The starting design is a 71-residue minibinder of three helices, set against the crossover junction endodeoxyribonuclease RuvC from Thermodesulfobacteriota.

Target sequence: MRVLGIDPGSRITGYGLVEQHGSRLVHLDNGAVFTDKAKDFPDRLRLIFEGLSRVIAEYAPDAVAVEDVYVSENVRAALKLGQARGAAIAAAVHAGLPVFEYTASQVKQAVVGQGRAGKEQVQKMVKALLGLPEIAQADASDAVAVAICHINSYQLRLQAGPAVATSRRASSWRNYRP

Starting binder sequence: MSDEEKHRLLSEIAADMADYIAEHAGEKEFSENASGLLSNFREALRENNLEQAFRTYIILRRLFRAFEAQQ

A model of the two together, with the target as the first chain:
Amino acid sequence: MRVLGIDPGSRITGYGLVEQHGSRLVHLDNGAVFTDKAKDFPDRLRLIFEGLSRVIAEYAPDAVAVEDVYVSENVRAALKLGQARGAAIAAAVHAGLPVFEYTASQVKQAVVGQGRAGKEQVQKMVKALLGLPEIAQADASDAVAVAICHINSYQLRLQAGPAVATSRRASSWRNYRP
Amino acid sequence: MSDEEKHRLLSEIAADMADYIAEHAGEKEFSENASGLLSNFREALRENNLEQAFRTYIILRRLFRAFEAQQ
């Protein structure tokens, strides 16, 4: 399963591509859509839509995962973030892809194992889970975390049925297949 | 499988994972990350929160596999 994670932003929208190979996670790409050359705010939304549409066309993901917008003290900034997020979602839906939404707490829970993690903890775990020397962009690191969140959340839903356990040897972490 | 059986199996797996981490204690970055996750896993089991235990196990297993791929 190949997932495109999106960290929306009106100026910088981060994206990350992660593919599941059994119990391994494979980093395919990460980057950002920059809107600094936009004429105005509607043009920023166009650049987000087109930039993500190109990423989708290049990598052909199976699903798109997007972080939920949290209401901040700055209502005007929150509204602009919501519009940028809408452009990102529209690109995914236009390409015929299913879209999944996660809260910041859900992303942290799925990546670090606790819902109250700092950004540094999340970045460190993303790097460790993917076996990467470094992730250069903070917004891209957040987008990769959203993709991992979807993969792990999908895996948890598959395990809603009976756990696969056969013997005493099944108690080894290697042999247990929830 | 009953919740009691799942809890017992996951508790045995947690002990096995603790042994694996201890075998690689010289790998500081891995052992620090894995020990933090193992602590969360054991806490979920103590609270009888099997869903959270499964979530944490999934992360731990992926971390172990990523570590092995680098060896």

Every structure and outcome described here comes from computation, and none has been measured.

The binder's third helix does most of the touching. Its Ile58 and Ile59 rest on target helices, the first around Asn152 and Leu156 and the second around Ala110 and Val111, while its Arg62 reaches the target's Ser23, Leu25 and Asn152. The first and third helices together hold the target's C-terminal tail, including Trp173 and Tyr176. The second helix meets the target's Lys124 and Met125. Each candidate is compared with the parent, the best design so far, and replacements are always in the binder.

Tryptophan in place of Leu37, with leucine in place of Asn40, is predicted to be severely damaging. In the parent, Leu37 lies against the target's Met125 and Asn40 only grazes target residues 112 to 114. The candidate cannot be placed on the target with confidence. An indole ring may be too bulky here, but either replacement could be responsible.

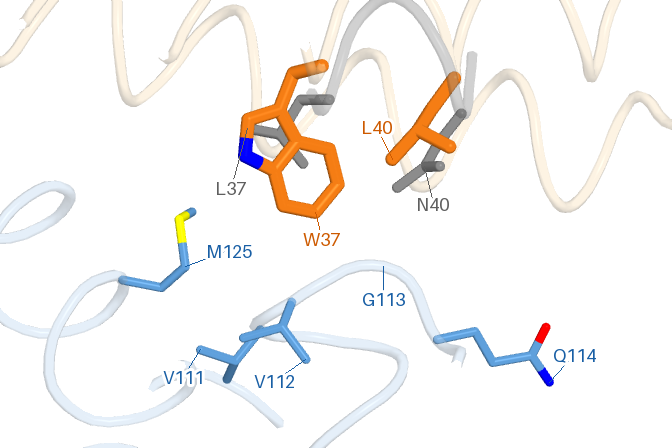
Tryptophan in place of Leu37 and leucine in place of Asn40 near the target's Met125 and Gln114, with old side chains gray, new ones orange and target residues blue. In every panel, a dashed line is a polar contact in that particular model; a bond that most other predictions lack is treated as absent in the text.

Asparagine in place of Arg55 gives a poorer predicted binder. Both side chains touch the target's Leu156, and asparagine adds a hydrogen bond to the backbone of target Gln109. However, the binder's Gln52 loses its own bond to Gln109, so the new bond may be an exchange with no net gain.

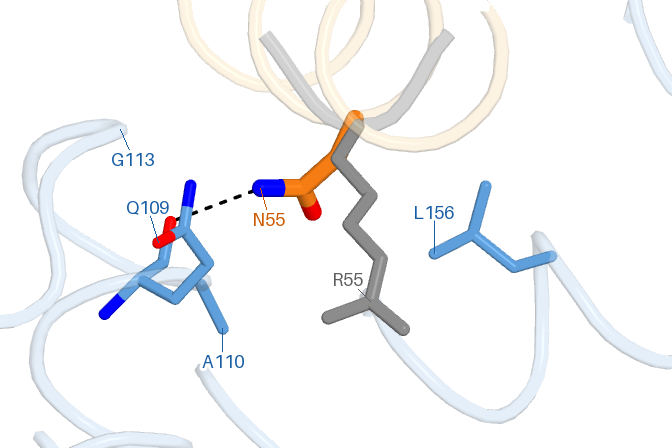
Asparagine in place of Arg55, with the target's Gln109 and Leu156.

Phenylalanine in place of Leu9 and tyrosine in place of Gln52 together make a far poorer predicted binder. Position 9 leaves the target's Ala170 and Tyr176 for Val164. Tyrosine still touches target Gln109 but lacks the glutamine's hydrogen bonds to that residue and to the Gly113 backbone. The binder's Asp16 also releases target Ser172, so the loss may have several sources.

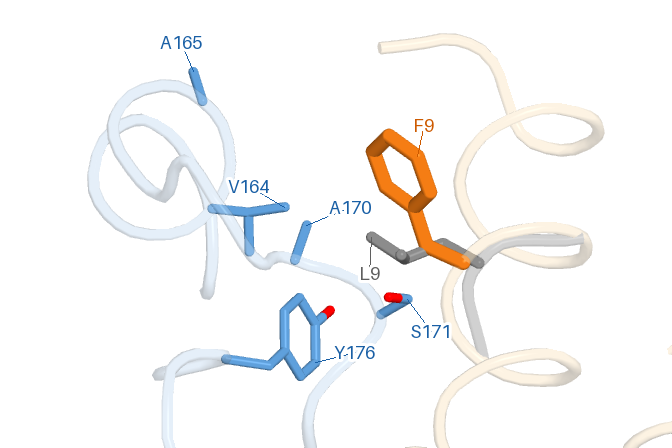
Phenylalanine in place of Leu9, with the target's Val164, Ala170 and Tyr176.

With lysine in place of Arg62 and asparagine in place of Ala69, predicted binding declines. Lysine keeps the contacts with the target's Leu25 and Asn152, and trades a hydrogen bond to the Ser23 backbone for bonds to Gln20 and Gln155. Position 69 hardly reaches target Arg24 in either form. These contacts offer no clear explanation.

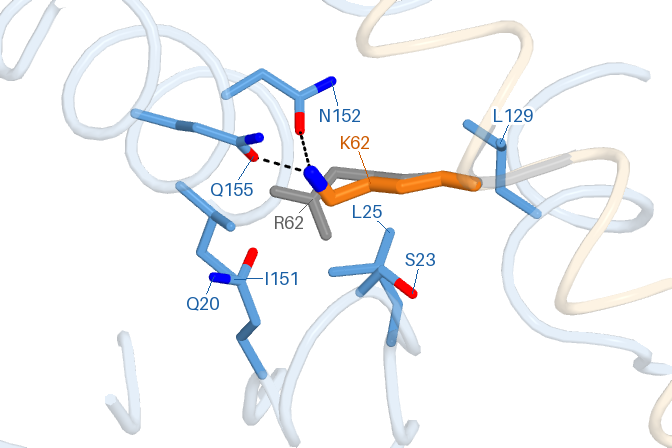
Lysine in place of Arg62, with the target's Gln20, Leu25, Asn152 and Gln155.

Methionine in place of Glu68 is predicted to be highly damaging. It preserves the contact with the target's Trp173 but cannot form the salt bridge to Arg174. Farther away, the binder's Gln52 and Ile59 lose contacts with target Gly113 and Leu129, respectively. The negative charge probably helps secure the arginine-bearing tail.

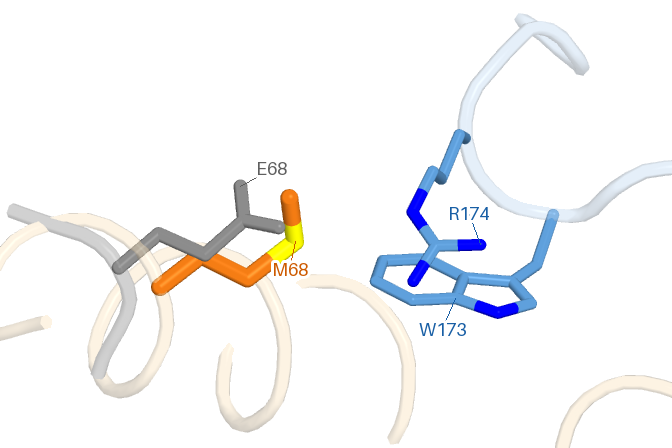
Methionine in place of Glu68, with the target's Trp173 and Arg174.

Tyrosine in place of Leu9, paired with glutamine in place of Glu51, yields a much poorer predicted binder. Tyrosine retains the target's Ala170 and Tyr176 and adds Ser171, while position 51 stays at the fringe of target Leu156. The contacts leave the drop unexplained. Both aromatic residues at position 9 fare badly, though each comes with a second replacement.

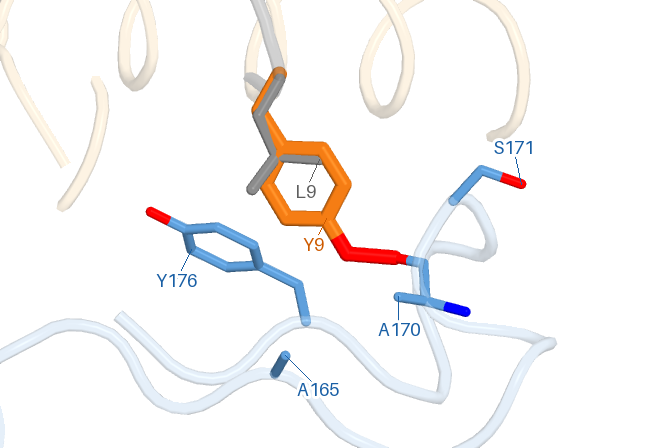
Tyrosine in place of Leu9, with the target's Ala170, Ser171 and Tyr176.

Isoleucine in place of Phe54, with asparagine in place of Glu68, is predicted to be damaging. Position 54 moves from the target's Tyr176 and Pro178 to Leu156 and Gln159. Asparagine forfeits the salt bridge to target Arg174 and scarcely meets Trp173. The binder's Leu9 and Leu10 also lose target Tyr176, which suggests a looser hold on the tail.

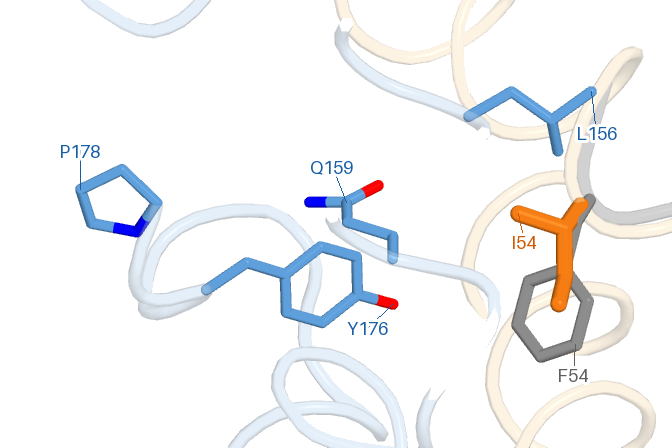
Isoleucine in place of Phe54, with the target's Leu156, Gln159, Tyr176 and Pro178.

A poorer predicted binder results from arginine in place of Glu32. The glutamate forms a salt bridge with the target's Lys124, whereas arginine finds no lasting contact. Reversing the charge beside a lysine is the likely cost.

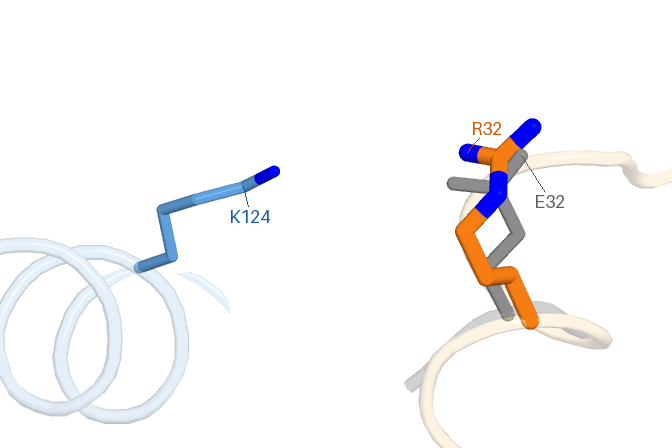
Arginine in place of Glu32, with the target's Lys124.

Tyrosine in place of Ile59 and leucine in place of Gln70 are predicted to be very damaging as a pair. The parent's Ile59 nestles among the target's Ala110, Val111 and Leu129, while its Gln70 only brushes Gly131. No reliable binding arrangement emerges for the candidate. Crowding by the tyrosine ring is plausible, but it is not tested alone.

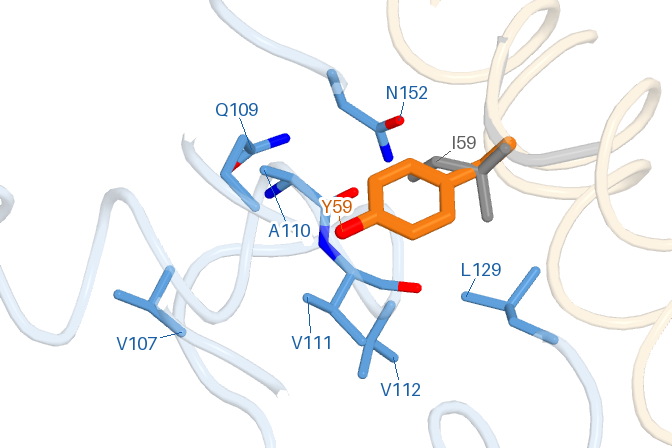
Tyrosine in place of Ile59, overlaid on the parent's pose, with the target's Ala110, Val111 and Leu129.

Aspartate in place of Glu32, with phenylalanine in place of Ile58, gives a far poorer predicted binder. Aspartate keeps the charge but loses the salt bridge to target Lys124, perhaps because it is shorter. Phenylalanine stays on the target's Gln155 but leaves Asn152 and Leu156 for Gln159 and Pro178. The binder's Tyr57 loses that proline, as though displaced by the new ring.

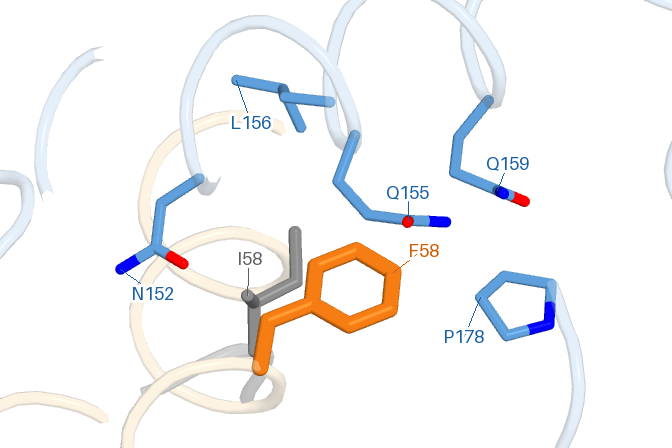
Phenylalanine in place of Ile58, with the target's Asn152, Gln155, Leu156, Gln159 and Pro178.

Glutamine in place of Ala66 is predicted to be tolerated, with little change overall. The longer side chain extends the contact from the target's Leu129 to Leu130 and Gly131, while the binder's Gln52 loses its hydrogen bond to target Gln109. There seems to be room here but little to gain, and the starting design remains the parent.

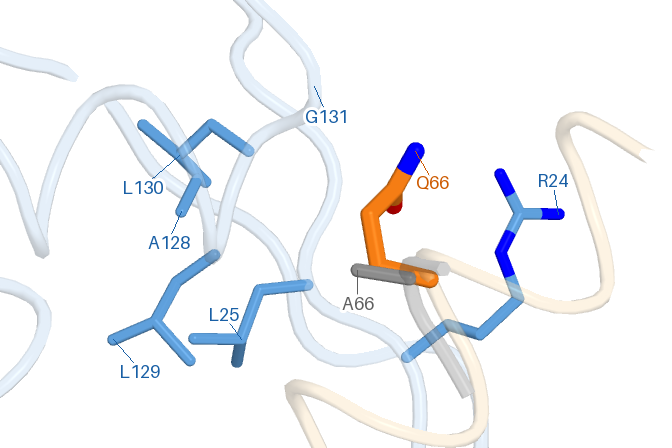
Glutamine in place of Ala66, with the target's Leu129, Leu130 and Gly131.

Glutamine in place of Arg62 is predicted to be advantageous. It keeps the contact with the target's Leu25 and the hydrogen bond to Asn152, giving up the bond to the Ser23 backbone. The binder's Arg61 gains a bond to the backbone of target Tyr176, and its Leu63 reaches target Leu129. A shorter, neutral side chain may suit this partly hydrophobic site better than arginine or lysine. This candidate becomes the parent.

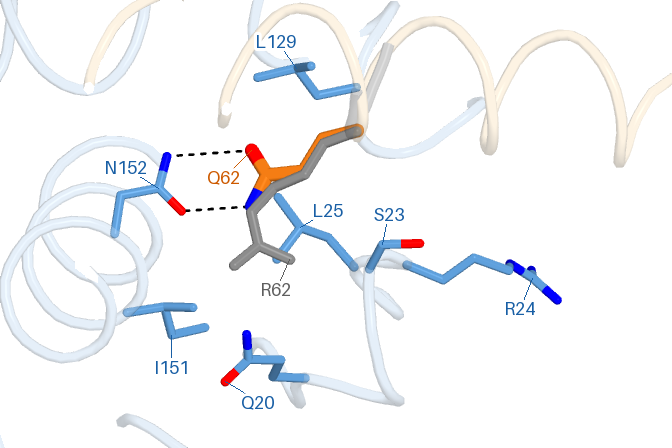
Glutamine in place of Arg62, with the target's Ser23, Leu25 and Asn152.

Glutamine in place of Phe64 makes a poorer predicted binder. The phenyl ring lies against the target's Trp173, but glutamine makes no persistent contact. The binder's Leu10, Asp16 and Phe54 also each lose a contact with the tail, suggesting that nonpolar support for the tryptophan steadies the whole segment.

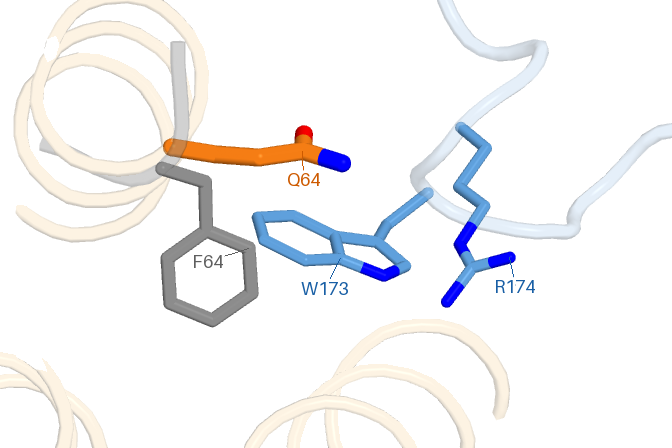
Glutamine in place of Phe64, with the target's Trp173 and Arg174.

Valine in place of Ile13, together with methionine in place of Phe64, is predicted to be strongly damaging. Both still touch the target's Trp173, and valine keeps Tyr176. Yet the binder's Leu9 loses target Tyr176, and its Tyr57 loses a hydrogen bond to the Trp173 backbone. The pair may cradle the tail less snugly, although their separate effects are unknown.

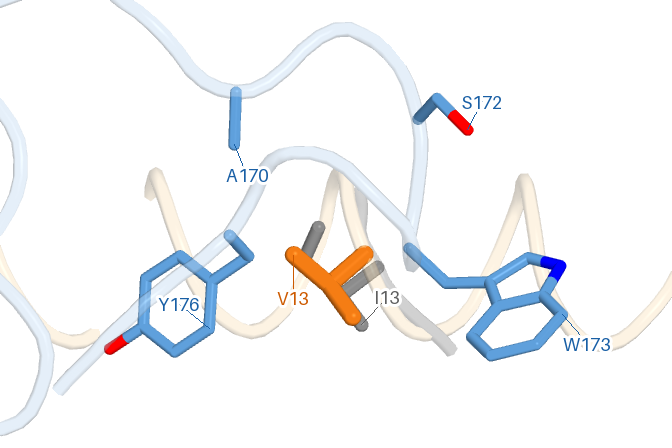
Valine in place of Ile13, with the target's Trp173 and Tyr176.

Leucine in place of Arg65 leaves predicted binding about level. In this parent, arginine hydrogen-bonds to the target's Ser23 and touches Trp173, but sits near the like-charged Arg174. Leucine rests against target Ser23, Arg24 and Trp173. Relief of repulsion may offset the lost bond, and the parent keeps its arginine.

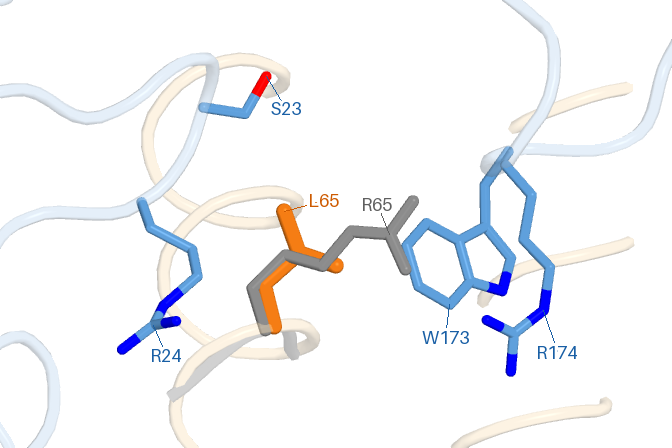
Leucine in place of Arg65, with the target's Ser23, Arg24, Trp173 and Arg174.

Serine in place of Leu10 and leucine in place of Phe64 are together predicted to be tolerated, without a clear gain. Serine swaps a nonpolar contact with the target's Tyr176 for a hydrogen bond, and leucine stays against Trp173. Position 64 therefore seems not to require an aromatic ring, at least in this combination. Neither replacement is carried forward.

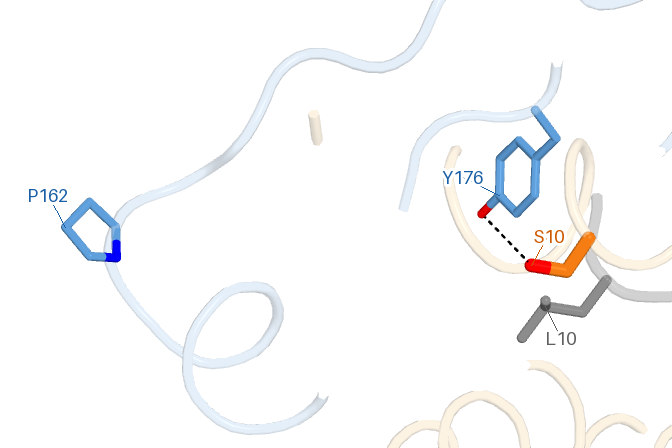
Serine in place of Leu10, with the target's Pro162 and Tyr176.

Asparagine in place of Asp16, with leucine in place of Phe54, produces a much poorer predicted binder. In the parent, Asp16 hydrogen-bonds to the backbone of target Trp173, and Phe54 spans the target's Leu156, Tyr176 and Pro178. The candidate's position on the target is too uncertain for new contacts to be read. Both replacements alter supports for the tail, and either could matter.

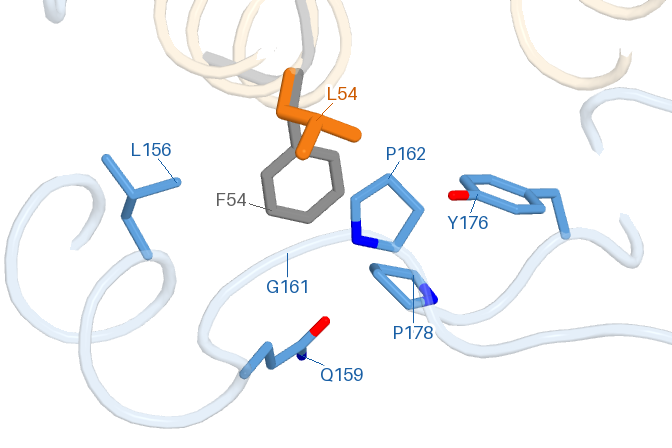
Leucine in place of Phe54, overlaid on the parent's pose, with the target's Leu156, Tyr176 and Pro178.

Serine in place of Leu37, with glutamine in place of Arg61, gives a better predicted binder. Serine largely withdraws from the target's Val112 and Met125, which the binder's Ile59 and Leu63 now respectively contact. Glutamine keeps the arginine's contacts with target Ser23, Trp173 and Tyr176, and adds a hydrogen bond to the Trp173 backbone. Less bulk at position 37 and less positive charge beside the basic tail could both help, but their shares cannot be separated. Both replacements are kept.

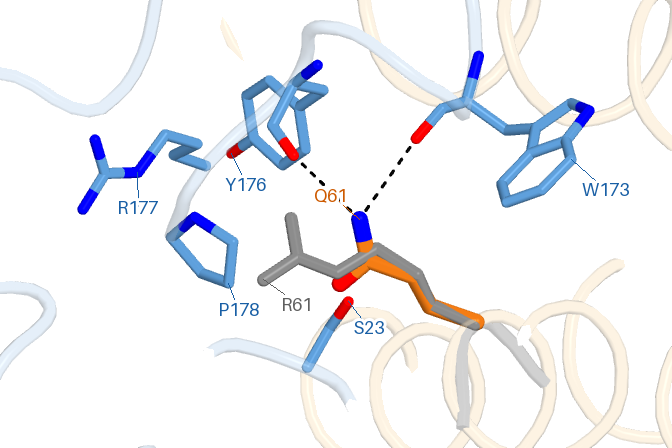
Glutamine in place of Arg61, with the target's Ser23, Trp173, Tyr176 and Arg177.

This candidate is the best overall, carrying Ser37, Gln61 and Gln62. It is a far better predicted binder than the starting design, and its interface is modelled with confidence.

Final binder sequence: MSDEEKHRLLSEIAADMADYIAEHAGEKEFSENASGSLSNFREALRENNLEQAFRTYIILQQLFRAFEAQQ

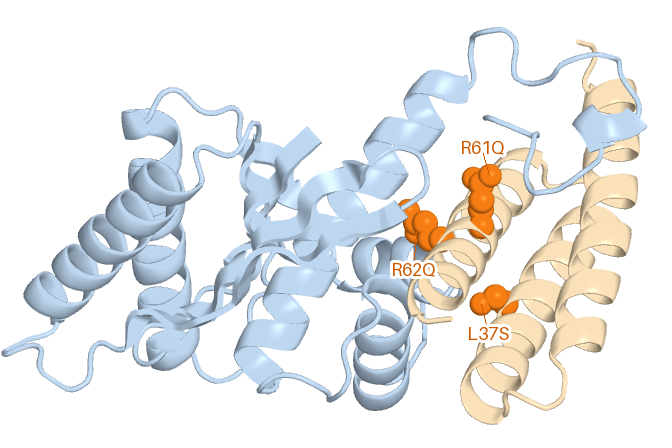
The whole final complex, with the target pale blue, the binder pale orange and the side chains that differ from the start as orange spheres.

The predictions favor a binder that encloses the target's Trp173 and Tyr176 with nonpolar side chains while hydrogen-bonding to their backbone. Binder residues Leu9, Ile13, Phe54 and Phe64 supply much of that enclosure, and Asp16, Tyr57 and Gln61 supply the bonds. Position 64 appears to need hydrophobic character, and position 68 an acid to pair with target Arg174. Neutral glutamine is favored over arginine at position 62 and, on less direct evidence, at 61.

Against the target's helices, the predictions favor keeping the binder's Ile58 and Ile59, with Gln52 bonding to target Gln109 and Gly113, arginine at 55 and room for a small residue at 37. Glutamate is preferred at 32, although the final model's salt bridge in that region joins the binder's Glu29 to the target's Lys127. Binder positions 65 and 66 look permissive. The clearest things to avoid are removing the charge at 68, reversing it at 32 and making 64 polar. Aromatic residues at 9, 37, 52, 58 or 59, and aliphatic ones at 54, also accompany poorer predictions, but always alongside another replacement, so those cautions are less certain.